# Fitting a small helical binder to an aromatic patch ringed by acids

The surface to be covered is a shallow patch where helices, strands and loops of the target meet. Its middle is greasy and rich in aromatic rings, and acidic residues sit around it. The target is an Activator of Hsp90 ATPase homologue 1/2-like C-terminal domain-containing protein from Bacteria, and the binder is a 63-residue miniprotein. Every structure here is a model, and every effect on binding is a computed interface score, not a laboratory result.

Target sequence: MPKTIKQSVVLKGSPHQVYEMLMDEKIHAAFTGAGAKISRKKGGKFTAWDDYIEGTNLELVPDEKIVQKWRASDWPEGEYSEATFEMEKTKGGTKLTFTQTGMPDGNYADIKKGWVEFYWEPMEKFLGK

Starting binder sequence: MKRISFRAVLKLYRIARGYGRRITKIRKGKNGFYAYFILGDYIVIIFIDDDNDDDITIIIRRR

On the target, W49, Y52, I53, W70 and F118 supply most of the greasy surface, while D50, D51, D74, D110 and E117 supply negative charge. The binder meets this patch mainly with its first helix. In the starting model, F6, V9, L10 and Y13 of the binder lie against the aromatic residues, R7 pairs with the target's E117, and R22, in a loop after the helix, pairs with the target's D50. Each step below tests one or two swaps on the best design so far, and a swap is kept only if the predicted binding improves.

## Step 1: D53E

Q: Real talk, is D53E, in a binder loop, bad news for binding?

A: No, it's neutral news: predicted binding stays about the same, and the best design so far keeps D53. In the old model, D53 sits near the target's D110, a pairing of like charges. E53 makes no steady contact with the target, while R17 of the binder gains a side-chain hydrogen bond to the backbone of G33. Both acids carry the same negative charge, which may be why so little changes.

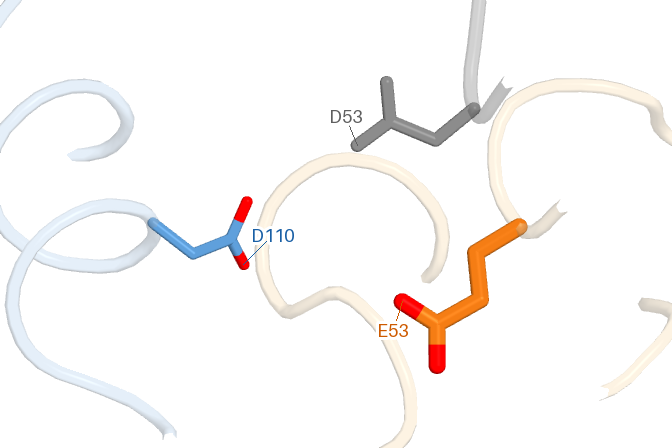
Close-up of D53E, with the old side chain in gray, the new one in orange and the target's D110 in blue. Here and below, any dashes link polar atoms that lie close in one sampled model; the text counts only contacts that most of the models share.

## Step 2: L10F and R14M

Q: We are deciding which designs to keep, so should the variant carrying both L10F and R14M, two swaps on the first helix, bind the target worse than the best design so far?

A: Yes, it is predicted to bind worse, so neither swap is kept. L10 had been nestled among the target's W49, Y52 and F118, and R14 had rested on F118. With F10 and M14 in place, the model no longer settles on a trustworthy way of docking. Phenylalanine is bulkier than leucine and methionine lacks arginine's charge, so either could plausibly hurt. Made together, the swaps can't be blamed separately.

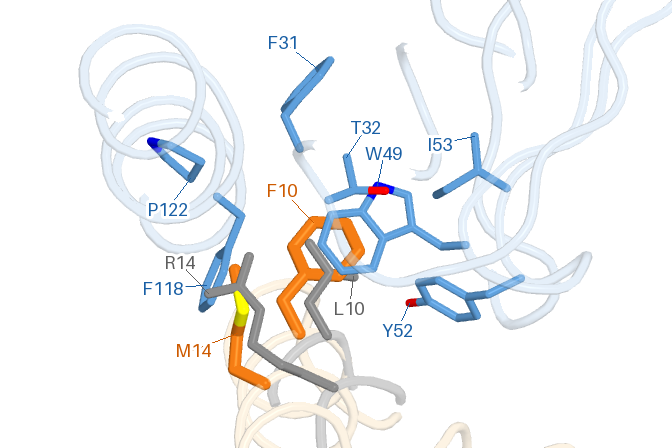
Close-up of L10F and R14M, with the target's F31, T32, W49, Y52, I53, F118 and P122.

## Step 3: L10H

Q: If L10H went into the binder's first helix, would the complex with the target be more or less stable?

A: Less stable, by prediction, and L10 stays. Leucine here touches three aromatic target residues, W49, Y52 and F118. With H10 the docking becomes uncertain, so no new contacts can be relied on. A likely reason is polarity: histidine is a poorer match than leucine for such greasy surroundings.

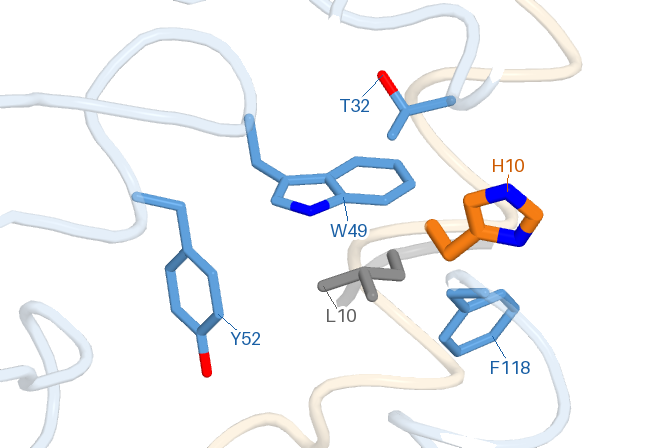
Close-up of L10H, with the target's T32, W49, Y52 and F118.

## Step 4: V9R

Q: Is V9R, one position earlier on the same helix, bad news for binding?

A: No, it's neutral news: the predicted binding is about level with the best design so far, which keeps V9. Valine lies against the target's Y52. R9 still does, and adds a salt bridge to the target's D74. Elsewhere, R22 exchanges its salt bridge with D50 for one with D51 and a hydrogen bond to the backbone of D50, while Y13 loses its packing on D50. The new charge pair may simply be offset by these changes and by the cost of burying charge.

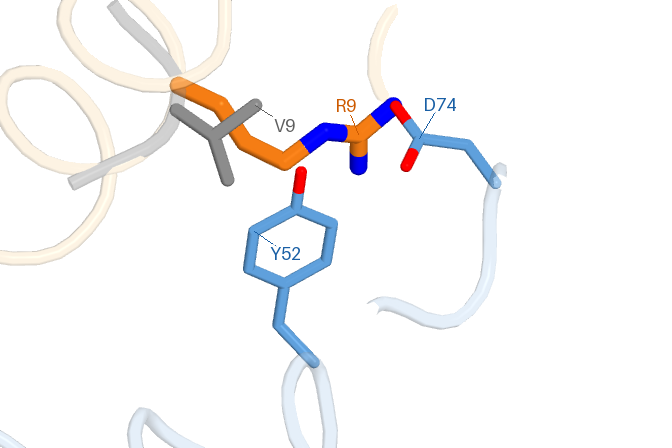
Close-up of V9R, with the target's Y52 and D74.

## Step 5: Y13Q

Q: Should the Y13Q variant, changed on the first helix, bind the target worse than the best design so far?

A: No, about the same, according to the prediction, so Y13 remains. The tyrosine packs against the target's W49, D50 and Y52. Q13 gives up that packing for a side-chain hydrogen bond to the backbone of W49. R17 and R22 also gain hydrogen bonds to the backbones of G33 and D50, and R22 gains a salt bridge with D51. The new polar contacts perhaps make up for the lost aromatic ring.

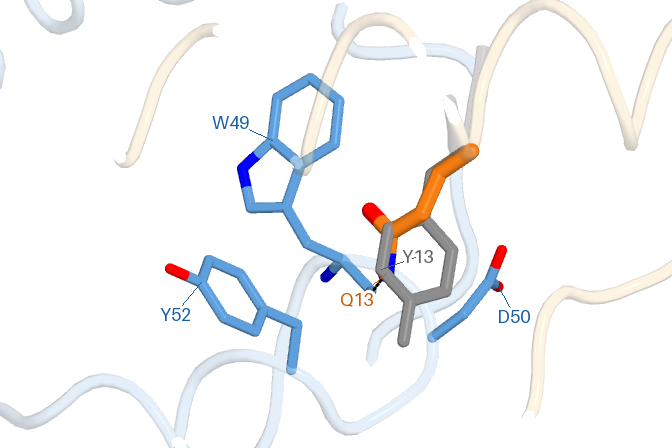
Close-up of Y13Q, with the target's W49, D50 and Y52.

## Step 6: R14Q

Q: If R14Q went into the first helix, would the complex be more or less stable?

A: More stable, the model predicts, and Q14 is carried forward into the new best design. R14 had only lain against the target's F118. Q14 keeps that contact, adds packing on W49, and its side chain hydrogen-bonds to the backbone of T32. R22 also picks up a salt bridge with D51. An uncharged polar side chain seems well suited to a spot that offers both aromatic surface and a backbone partner.

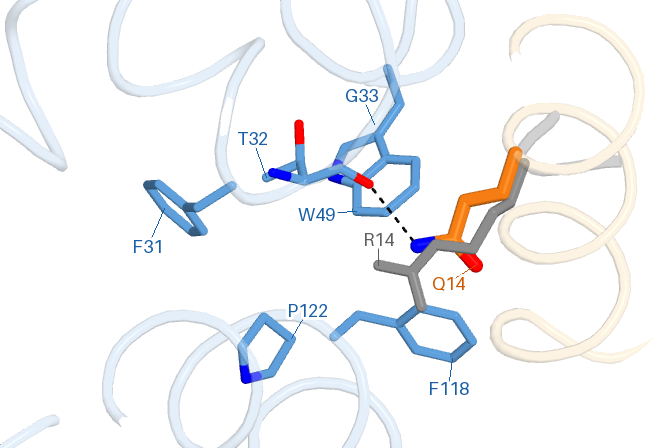
Close-up of R14Q, with the target's F31, T32, G33, W49, F118 and P122.

## Step 7: K11R

Q: Is K11R, also on the first helix, bad news for binding?

A: No, neutral news again: predicted binding is about unchanged, and K11 stays. Lysine rests on the target's F118. R11 does too, and forms a salt bridge with E117. Other changes pull both ways: R3 gains a hydrogen bond to N107 and R17 packs on A34, but R22 loses its salt bridge with D51 and R7 comes near the target's K113, another positive charge. Since both versions are positively charged, a small effect is not surprising.

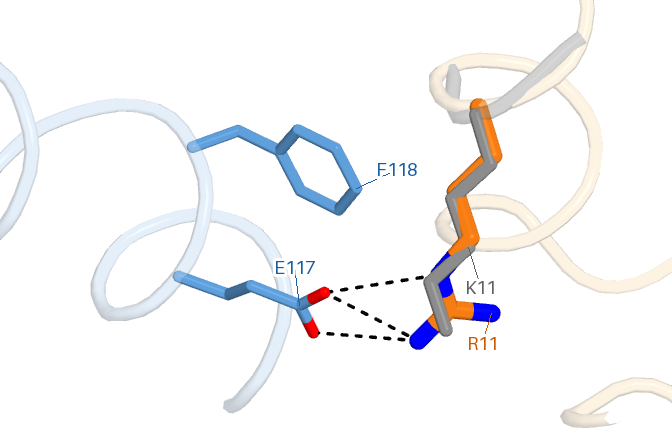
Close-up of K11R, with the target's E117 and F118.

## Step 8: L10S

Q: Should the L10S variant bind the target worse than the best design so far?

A: Yes, far worse by prediction, and L10 is retained. The leucine's contacts with the target's W49, Y52 and F118 have no dependable replacement, because the model cannot place the S10 version with any certainty. Serine is small and polar, so it probably leaves this greasy site poorly filled.

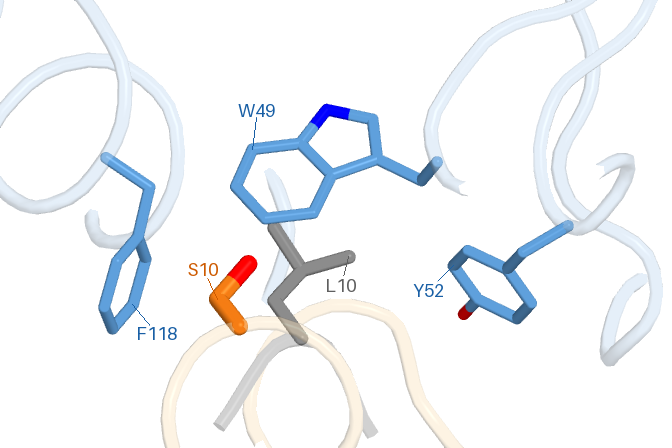
Close-up of L10S, with the target's W49, Y52 and F118.

## Step 9: R3M

Q: If R3M went into the loop before the first helix, would the complex be more or less stable?

A: Less stable, in the prediction, so R3 stays. Arginine makes a salt bridge with the target's D74 and a hydrogen bond to its backbone. M3 touches more residues, namely D74, W75, P76, P104 and N107, and I4 beside it now packs on D74. Yet methionine is uncharged, and the lost attraction to an acid may outweigh the added packing.

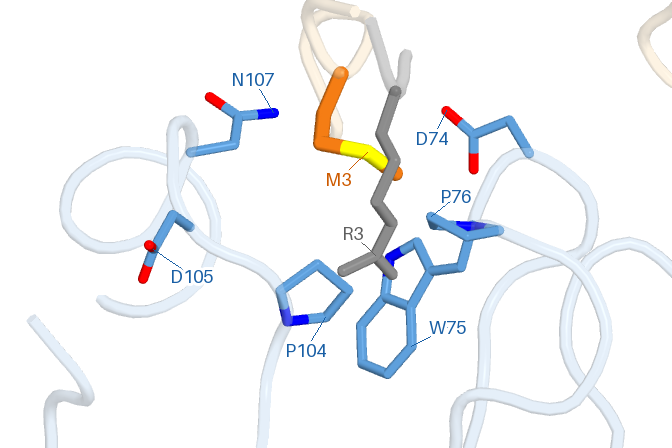
Close-up of R3M, the old binder laid onto the new pose, with the target's D74, W75, P76, P104, D105 and N107.

## Step 10: L10I

Q: Is L10I, which exchanges one greasy residue for another, bad news for binding?

A: Yes, predicted binding suffers badly, and the best design so far keeps L10. Once more the contacts with the target's W49, Y52 and F118 can't be counted on, as the model finds no docking it trusts. Isoleucine is about as greasy as leucine and has the same number of atoms, so the likely culprit is its different, branched shape.

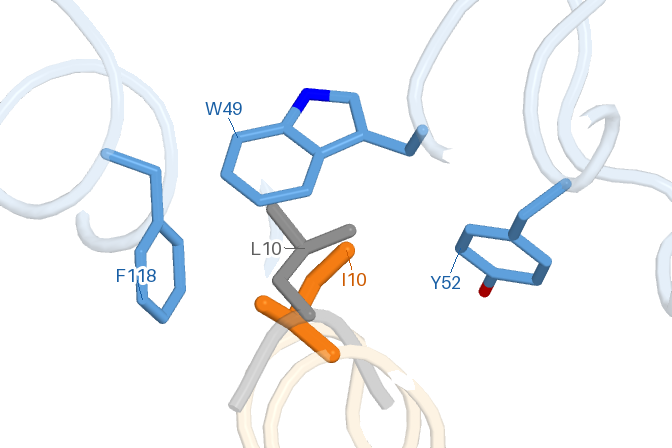
Close-up of L10I, with the target's W49, Y52 and F118.

## Step 11: Y13H

Q: Should the Y13H variant bind the target worse than the best design so far?

A: No, it is predicted to bind better, and H13 joins the best design. On contacts alone this is hard to explain. Y13 packs on the target's W49, D50 and Y52, whereas H13 packs only on Y52. R22 gains a hydrogen bond to the backbone of D50, but R7 loses a salt bridge with D110. Perhaps a smaller, more polar ring is simply easier to accommodate here, though the model doesn't prove it.

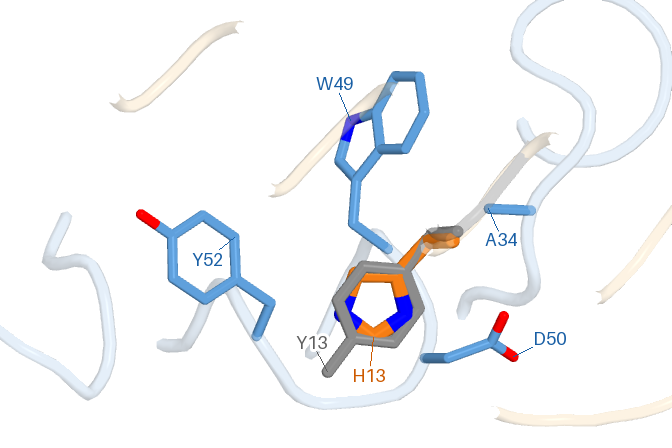
Close-up of Y13H, with the target's A34, W49, D50 and Y52.

## Step 12: F6Y and R22K

Q: If F6Y, on the first helix, and R22K, in the loop after it, went in together, would the complex be more or less stable?

A: More stable, as predicted, and both swaps are carried forward. Y6 keeps everything F6 had: packing on the target's Y52, W70, D110, I111 and G114, and a hydrogen bond from its own backbone to D110. K22 still packs on D50 and pairs with D51, but gives up the salt bridge and the backbone hydrogen bond to D50. The listed contacts therefore don't account for the gain, and nothing here shows which swap deserves it.

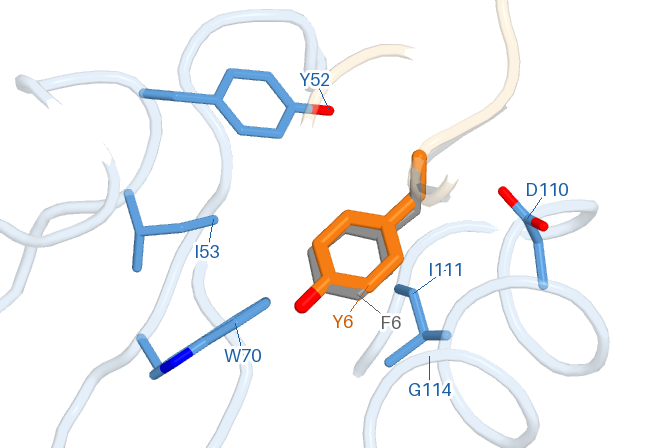
Close-up of F6Y, with the target's Y52, I53, W70, D110, I111 and G114.

## Step 13: K28R

Q: Is K28R, in a binder loop, bad news for binding?

A: No, it's neutral news; predicted binding holds about steady and K28 remains. Neither lysine nor arginine makes steady contact with the target here. Farther off, R7 comes near the like charge of the target's K113, while D53 is no longer close to D110. Trading one positive residue for another away from the interface would be expected to matter little.

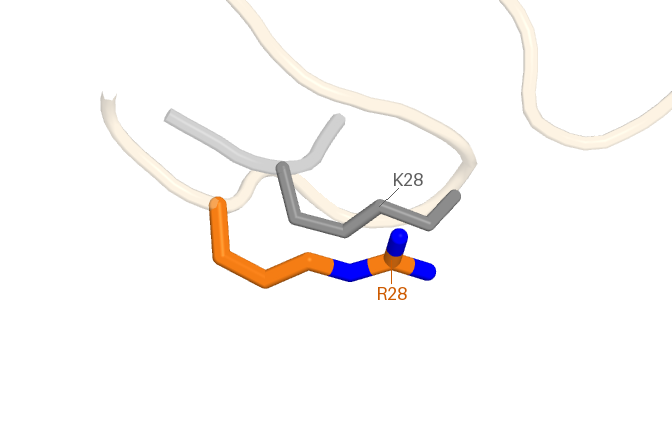
Close-up of K28R, with no target residue near enough to be drawn.

## Step 14: R3K

Q: Should the R3K variant, changed in the loop before the first helix, bind the target worse than the best design so far?

A: No, about the same in the prediction, so R3 stays. In the current model, R3 only grazes the target's D105, G106 and N107, and K3 only grazes D74. The positive charge is preserved, which fits the small effect and contrasts with the uncharged methionine of step 9.

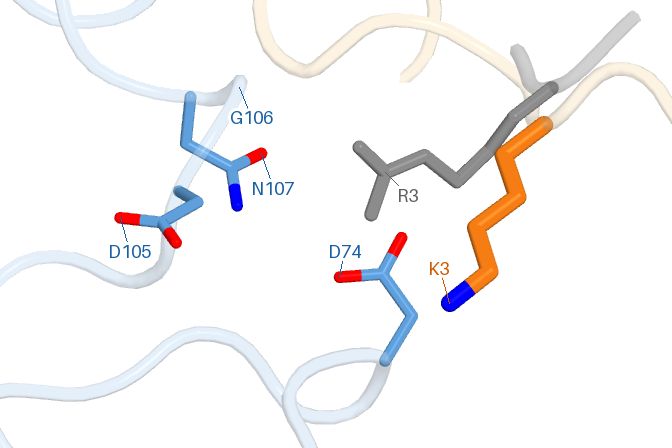
Close-up of R3K, with the target's D74, D105, G106 and N107.

## Step 15: Q14D

Q: If Q14D went into the first helix, would the complex be more or less stable?

A: Far less stable, by prediction, and Q14 is kept. Glutamine hydrogen-bonds to the backbone of the target's T32 and packs on W49 and F118. With D14, no reliable docking emerges. Aspartate is shorter and negatively charged, and either feature could be at fault on a target patch edged with acids.

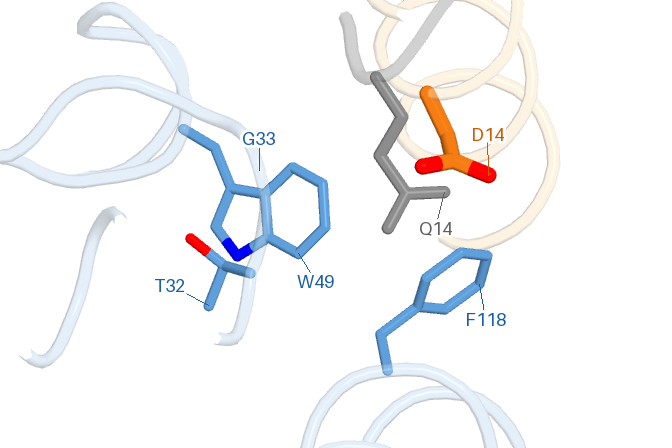
Close-up of Q14D, with the target's T32, G33, W49 and F118.

## Step 16: Q14E

Q: Is Q14E, at the same position, bad news for binding?

A: Yes, predicted binding drops far below that of the best design so far, which keeps Q14. E14 makes only fleeting contact with the target's T32, W49 and F118, where Q14 had a hydrogen bond and firm packing. R7 also drifts near the like-charged K113. Glutamate nearly matches glutamine in size, so the added negative charge is the likelier problem.

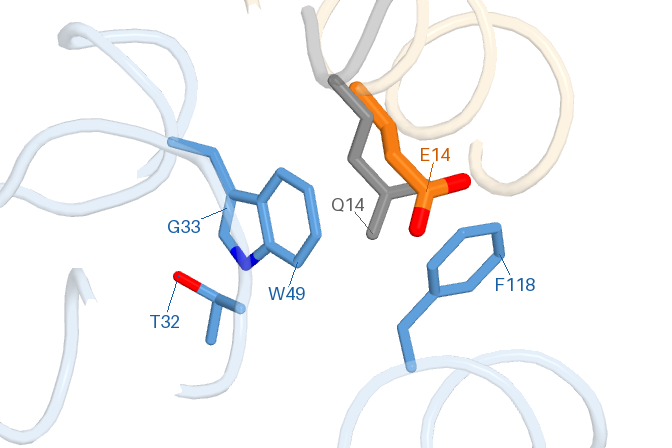
Close-up of Q14E, with the target's T32, G33, W49 and F118.

## Step 17: D55N

Q: Should the D55N variant, changed on the binder's third strand, bind the target worse than the best design so far?

A: No, it should bind better, the prediction says, and N55 is carried forward. Neither D55 nor N55 steadily touches the target. Y6 and R7 lose their backbone hydrogen bonds to D110, and R7 moves its packing from D110 to E117. Those contacts don't explain a gain. One possibility is that removing a negative charge eases long-range repulsion from the acidic target surface.

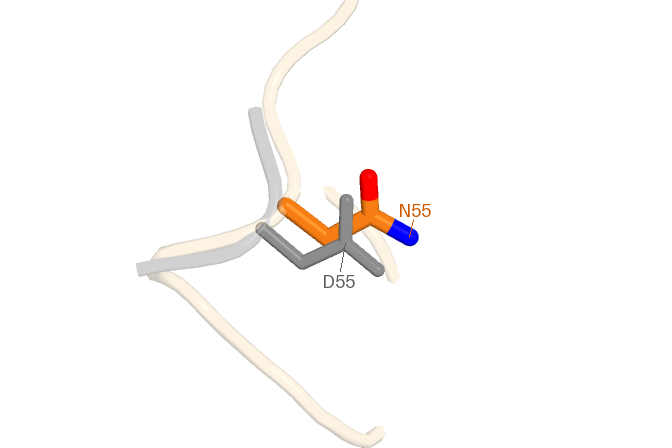
Close-up of D55N, with no target residue near enough to be drawn.

## Step 18: Y6F and Q14R

Q: If Y6F and Q14R, both on the first helix, went in together, would the complex be more or less stable?

A: Less stable, the model predicts, so Y6 and Q14 stay. F6 packs on the same target residues as Y6 and regains the backbone hydrogen bond to D110. R14 still hydrogen-bonds to the backbone of T32 and packs on F118, but loses W49. R7 swaps its packing on E117 for D110 and K113. The lost W49 contact may contribute, which would agree with step 6, but the two swaps were not separated.

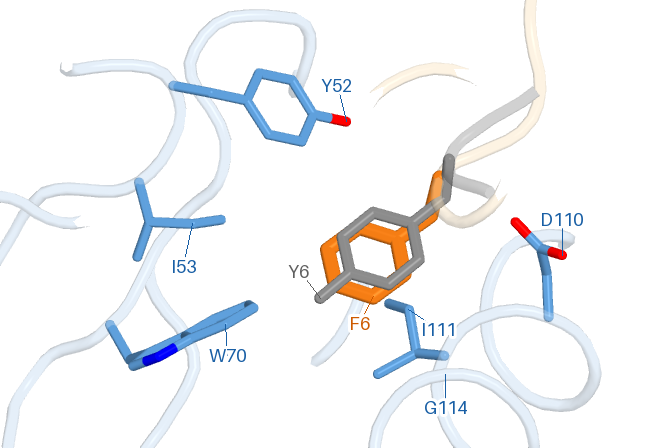
Close-up of Y6F, with the target's Y52, I53, W70, D110, I111 and G114.

## The best design overall

The best design is the one reached at step 17. It carries F6Y, Y13H, R14Q, R22K and D55N, and its predicted binding is far better than that of the starting binder.

Final binder sequence: MKRISYRAVLKLHQIARGYGRKITKIRKGKNGFYAYFILGDYIVIIFIDDDNDDNITIIIRRR

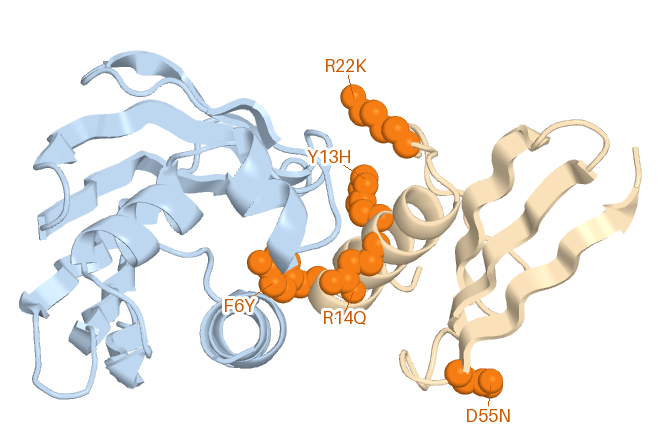
The whole final complex, with the target in pale blue, the binder in pale orange and the side chains that differ from the start as orange spheres.

## What this target wants from a binder

The predictions favor a helix that lays a greasy, closely fitted face on the target's aromatic patch. Position 10 is the strictest: leucine fits among W49, Y52 and F118, while histidine, serine and isoleucine each lose out, as does phenylalanine when paired with R14M. Being greasy is not enough there; shape appears to matter too.

Position 14 favors glutamine, which is polar but uncharged and reaches both the backbone of T32 and the rings of W49 and F118. Acids are the clearest thing to avoid at this position. Arginine did less well in the starting design, and again when it returned alongside Y6F.

Position 6 calls for a large aromatic residue against Y52, W70 and I111. Tyrosine is in the best design, but its advantage over phenylalanine was never isolated. Position 13 is more forgiving: histidine is favored over tyrosine, and glutamine roughly matched tyrosine in the earlier background. Position 9 accepts valine or arginine about equally.

Around the rim, positive charge suits the target's acids. R7 pairs with E117, R17 with D50 and K22 with D51 in the final model. Lysine and arginine are roughly interchangeable at positions 3 and 11, whereas an uncharged methionine at position 3 is disfavored. Position 22 works with either basic residue, though R22K was tested only together with F6Y.

Finally, negative charge on the binder deserves suspicion even away from the contacts, as D55N suggests. That lesson is tentative, since the modelled contacts don't explain the gain and D53E, which keeps its charge, says nothing about removing one.